The surface our nanobody covers is mostly helical, with acidic side chains lying alongside a hydrophobic leucine and phenylalanine. It belongs to an HPt domain-containing protein from Tyzzerella sp. An114.

Here is the target: MPMILKELSEILNIDLATTVARFGNNEMLFVRFIKKFPNDKTYSALCEAVENKDYKAIETSAHTLKGIAANLGLSEIQSFSDNIVIAVRNEKYDDIGELFVTLKSVYQKAIDAISCLE

And the starting nanobody: EVQLVESGGGVVQPGGSLRLSCVASRIILSTNTMAWYRQTPGNQRDWLATILVSGYIVYADSVKGRFTVSRDNAKNTVYLQMNSLRPEDTALYYCRDYTYDYWGQGTLVTVSS

Every structure and every shift in binding here comes from computation, not experiment. Numbering runs sequentially along each chain, without an antibody scheme.

At the start, the binder's CDR2 gathers Leu52, Tyr56 and Val58 around target Leu99, while its framework Trp47 rests on target Ser79 and Phe80. Each design is made from the best so far, which we call the reference, and compared with it. Mutations are always in the binder.

## Design 1: Tyr56 and Tyr98

We change Tyr56 to Leu in CDR2 and Tyr98 to Lys in CDR3, and predicted affinity is far lower. In the reference, Tyr56 lies against target Lys92, Asp95 and Leu99, and Tyr98 against target Thr102. The variant cannot be placed confidently, so its contacts are unknown. Losing either ring could be responsible.

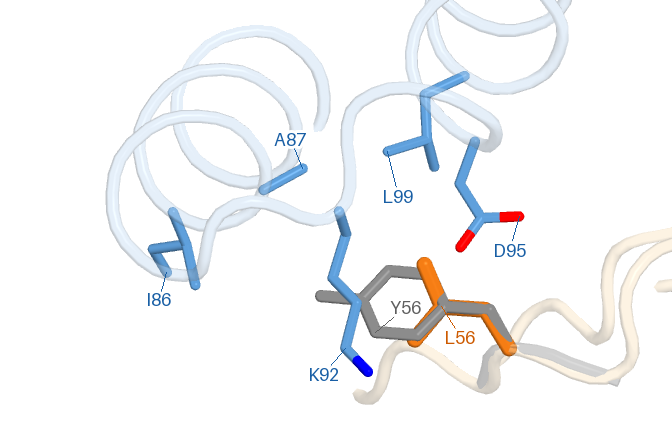
Tyr56 to Leu, overlaid on the reference pose, with the old side chain gray, the new one orange and target residues, including Lys92, Asp95 and Leu99, blue. Dashes in these pictures mark polar contacts in a single prediction; the description keeps to bonds found in a majority of the models.

## Design 2: Leu52

Leu52 to Tyr, in CDR2, is predicted to bind much worse. The leucine fits against target Asp95, Glu98 and Leu99. No reliable pose emerges with tyrosine, whose ring may be too large for that space.

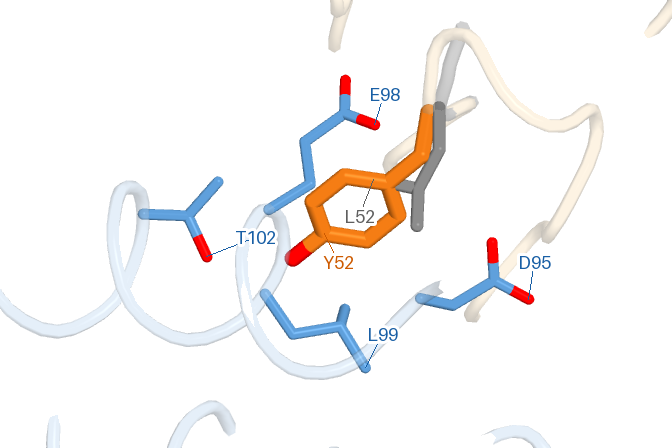
Leu52 to Tyr on the reference pose, near target Asp95, Glu98 and Leu99.

## Design 3: Leu52 and Tyr98

Leu52 to Ile with Tyr98 to Ala scores far below the reference. Isoleucine stays hydrophobic but branches earlier, which might spoil the fit against target Leu99, while alanine removes the ring that meets target Thr102. We cannot separate the two effects.

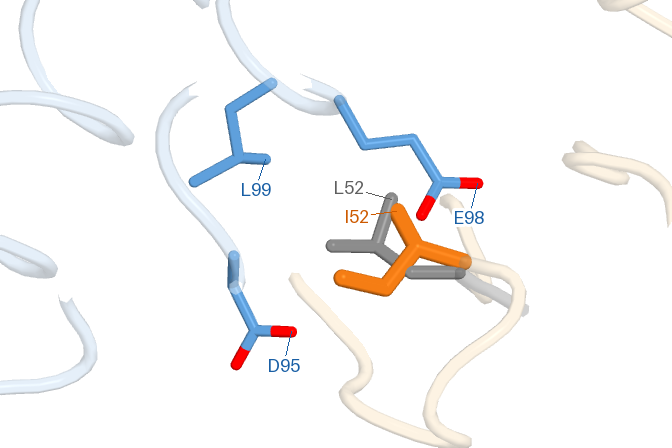
Leu52 to Ile on the reference pose, beside target Asp95, Glu98 and Leu99.

## Design 4: Arg96

Arg96 to Pro, in CDR3, is predicted to be strongly deleterious. The arginine only grazes target Ser105, so lost contact hardly explains this. Proline may instead distort the backbone at the base of the loop.

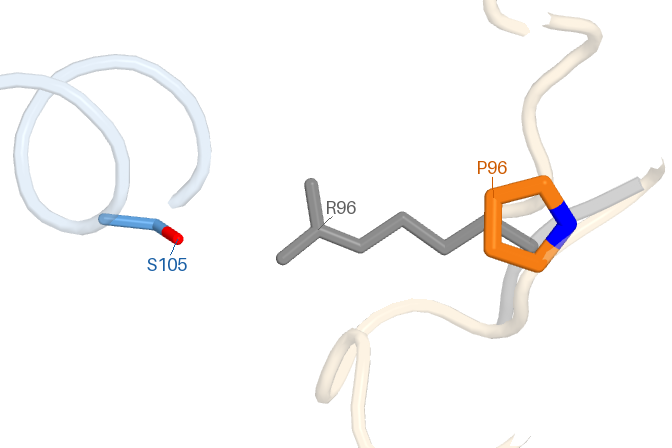
Arg96 to Pro on the reference pose, near target Ser105.

## Design 5: Ser54

Ser54 to Arg, in CDR2, is predicted to bind better. Serine hydrogen-bonds to target Asp95, whereas arginine lies against target Asp94 and forms salt bridges with both aspartates. A long, positive side chain plausibly suits this acidic pair. Elsewhere, binder Tyr37 gains packing against target Glu76. This becomes our reference.

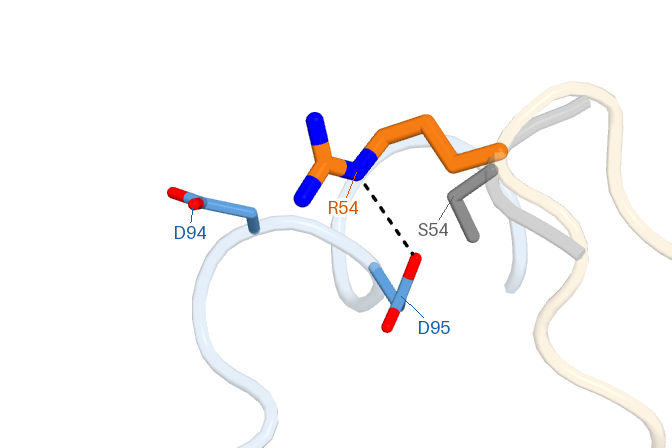
Ser54 to Arg, with target Asp94 and Asp95.

## Design 6: Val58

With Val58 to Gly, in CDR2, predicted affinity is much lower. Valine touches target Asn83 and Leu99. Glycine has no side chain to fill that space and may also loosen the backbone.

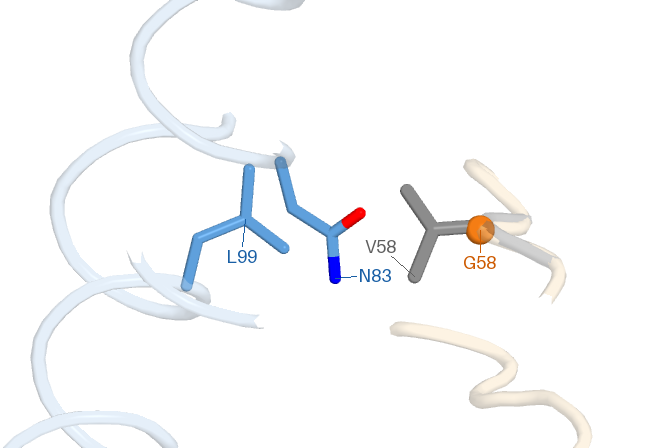
Val58 to Gly on the reference pose, beside target Asn83 and Leu99.

## Design 7: Tyr56 and Arg96

Pairing Tyr56 to Phe with Arg96 to Ile is predicted to be highly deleterious. Phenylalanine keeps the ring that meets target Lys92, Asp95 and Leu99 but drops the hydroxyl. Isoleucine removes a positive charge that brushes target Glu76 and Ser105. The pose is uncertain, and either loss could matter.

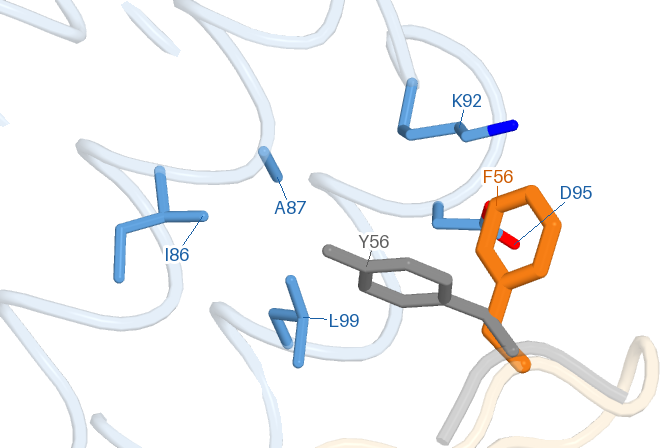
Tyr56 to Phe on the reference pose, near target Lys92, Asp95 and Leu99.

## Design 8: Val53 and Arg54

Next come Val53 to Asn and Arg54 to Asn, both in CDR2, and the design scores far below the reference. Val53 rests against target Glu98 and hydrogen-bonds to it through the backbone. Neutral asparagine cannot replace the salt bridges from Arg54 to target Asp94 and Asp95, a likely cost, though position 53 may contribute.

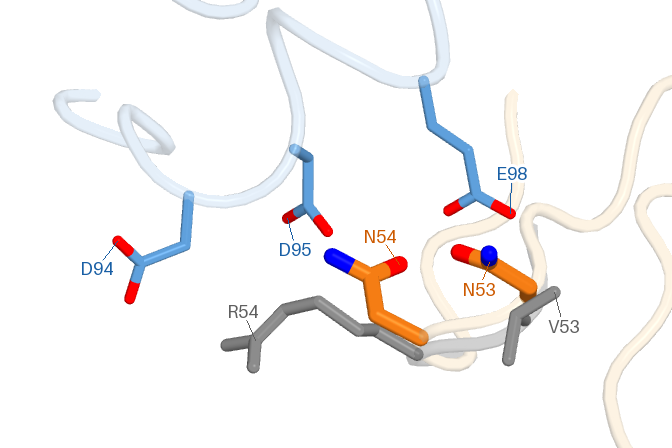
Val53 to Asn and Arg54 to Asn on the reference pose, with target Asp94, Asp95 and Glu98.

## Design 9: Thr33 and Tyr56

Thr33 to Asn, in CDR1, together with Tyr56 to Phe, is predicted to bind far worse. Threonine hydrogen-bonds to target Glu98, and asparagine may not reproduce that geometry. The hydroxyl at 56 is missing again, but its effect is still not isolated.

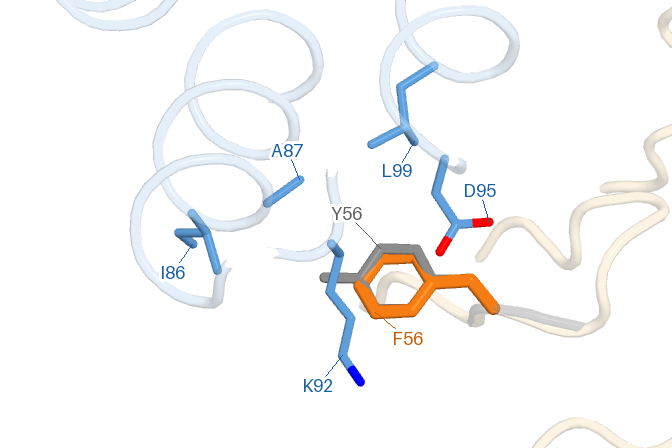
Tyr56 to Phe on the reference pose, among target Ile86, Ala87, Lys92, Asp95 and Leu99.

## Design 10: Leu52 and Val58

Predicted affinity is far lower for Leu52 to Gln plus Val58 to Thr. Both original side chains touch target Leu99, and both replacements are more polar. With no dependable pose, we can only infer that this patch prefers hydrocarbon.

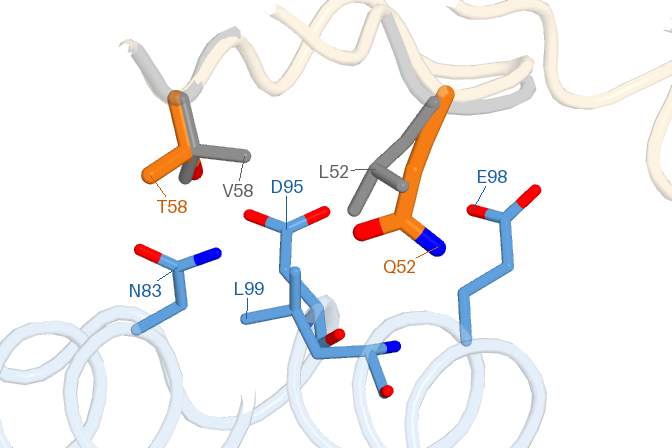
Leu52 to Gln and Val58 to Thr on the reference pose, near target Asn83, Asp95, Glu98 and Leu99.

## Design 11: Leu52 and Arg96

Combining Leu52 to Ile with Arg96 to Ser scores far below the reference. Leu52 meets target Asp95, Glu98 and Leu99, while Arg96 is peripheral. That makes the altered shape at 52 a suspect, although serine could also unsettle CDR3.

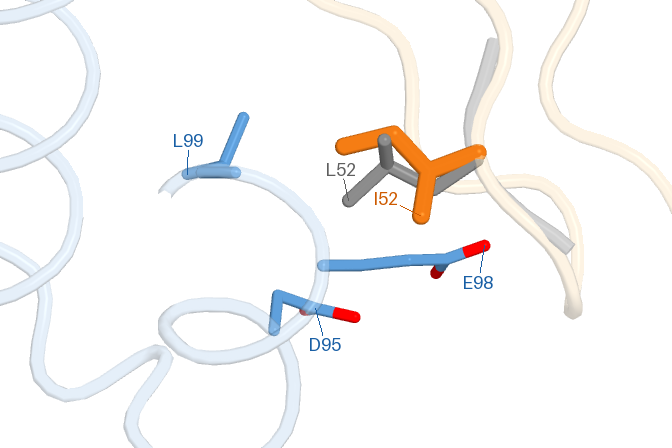
Leu52 to Ile on the reference pose, with target Asp95, Glu98 and Leu99.

## Design 12: Tyr98

Tyr98 to Phe, alone, is predicted to bind much worse. In the current reference, this tyrosine sits against target Phe80 and Thr102. Only the hydroxyl is removed, so it appears to matter, but these packing contacts do not tell us why.

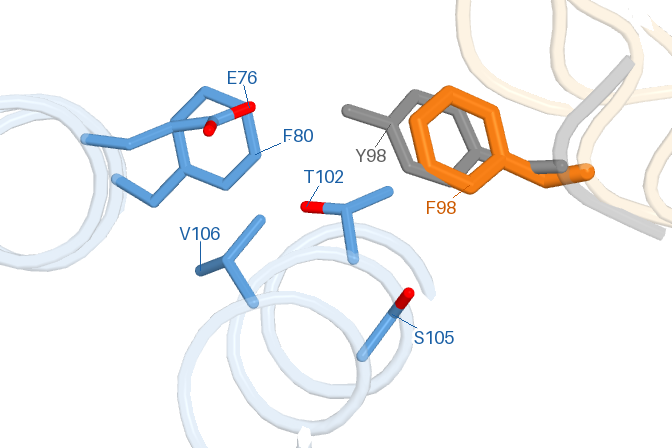
Tyr98 to Phe on the reference pose, near target Glu76, Phe80, Thr102 and Ser105.

## Design 13: Thr33 and Tyr98

When we change Thr33 to Ser and Tyr98 to Asn, predicted affinity is much lower. Serine could in principle keep the hydrogen bond to target Glu98, whereas asparagine offers target Phe80 and Thr102 no ring. The latter seems the likelier cost, but no trustworthy pose confirms it.

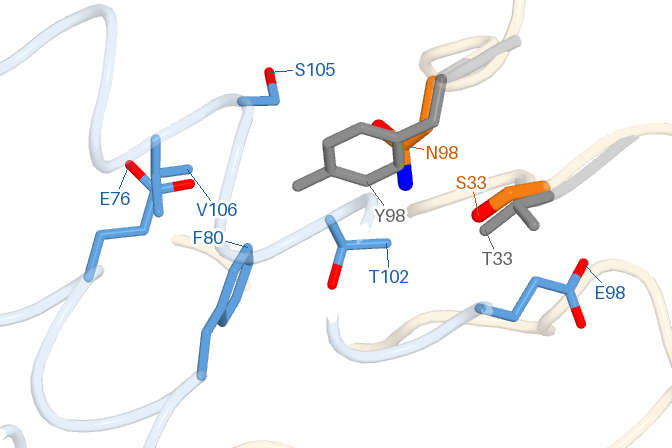
Thr33 to Ser and Tyr98 to Asn on the reference pose, with target Phe80, Glu98 and Thr102.

## Design 14: Val53 and Arg96

Val53 to Thr with Arg96 to Lys is predicted to be beneficial. Threonine, shaped much like valine, keeps the packing and backbone hydrogen bond to target Glu98 and adds a side-chain hydrogen bond to it. Lysine stays positive but, where arginine skims target Glu76 and Ser105, makes no persistent contact. The added bond is a plausible explanation, though neither mutation is tested alone. Both enter the reference.

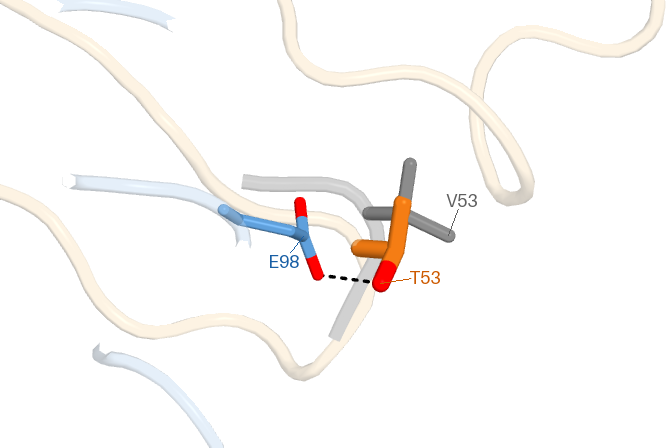
Val53 to Thr, with target Glu98.

## Design 15: Thr33

Thr33 to Tyr scores far below this reference. Tyrosine also has a hydroxyl, but carries it much farther out, so it probably forfeits threonine's hydrogen bond to target Glu98 and crowds the helix.

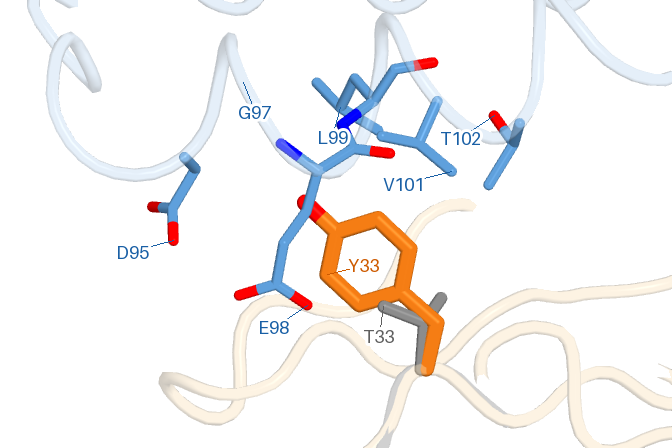
Thr33 to Tyr on the reference pose, near target Glu98, Val101 and Thr102.

## Design 16: Tyr56 and Val58

With Tyr56 to Leu and Val58 to Asp, the nanobody is predicted to bind far worse. Leucine removes the ring beside target Lys92, Asp95 and Leu99. Aspartate brings negative charge to where valine meets target Asn83 and Leu99, presumably a poor match for a hydrophobic spot on an acidic face. Either could contribute.

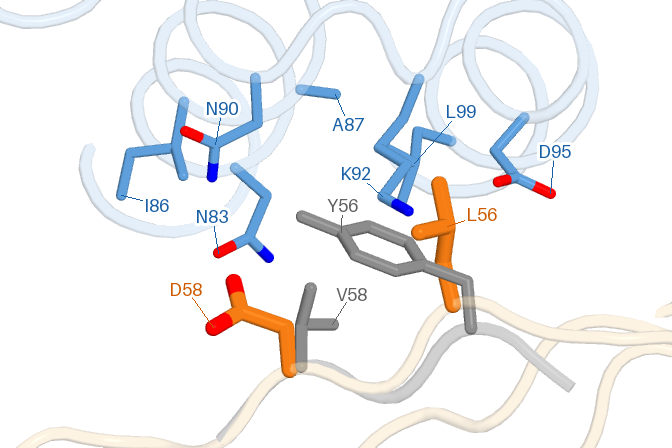
Tyr56 to Leu and Val58 to Asp on the reference pose, with target Asn83, Lys92, Asp95 and Leu99.

## What this target wants

The best is design 14, carrying Val53 to Thr, Ser54 to Arg and Arg96 to Lys. Its interface is modelled with confidence, and it is predicted to bind far better than the start.

Its sequence is: EVQLVESGGGVVQPGGSLRLSCVASRIILSTNTMAWYRQTPGNQRDWLATILTRGYIVYADSVKGRFTVSRDNAKNTVYLQMNSLRPEDTALYYCKDYTYDYWGQGTLVTVSS

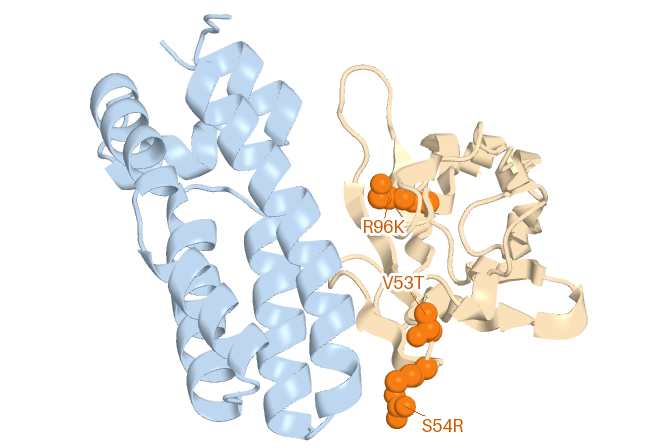
The final complex, with the target pale blue, the binder pale orange and side chains that differ from the start as orange spheres.

The predictions favor a binder that answers the target's acids: arginine at 54 for target Asp94 and Asp95, and compact hydrogen-bonding threonines at 33 and 53 for target Glu98. Around target Leu99 they favor the hydrophobic surfaces of binder Leu52, Tyr56 and Val58, and against target Thr102 and Ser105, a tyrosine at 98, hydroxyl included. Every favored design keeps a positive residue at 96, though its role is unclear.

The binder's framework contributes too, untested by mutation: Tyr37 and Trp47 cover the patch formed by target Glu76, Ser79 and Phe80, Gln44 meets target Glu10 and Ile11, and Asp46 hydrogen-bonds to target Asn13.

The predictions argue against bulky rings at 33 or 52, glycine at 58, proline at 96 and phenylalanine at 98. Less directly, through paired mutations, they discourage polar residues around target Leu99 and even conservative swaps at binder positions 52 and 56.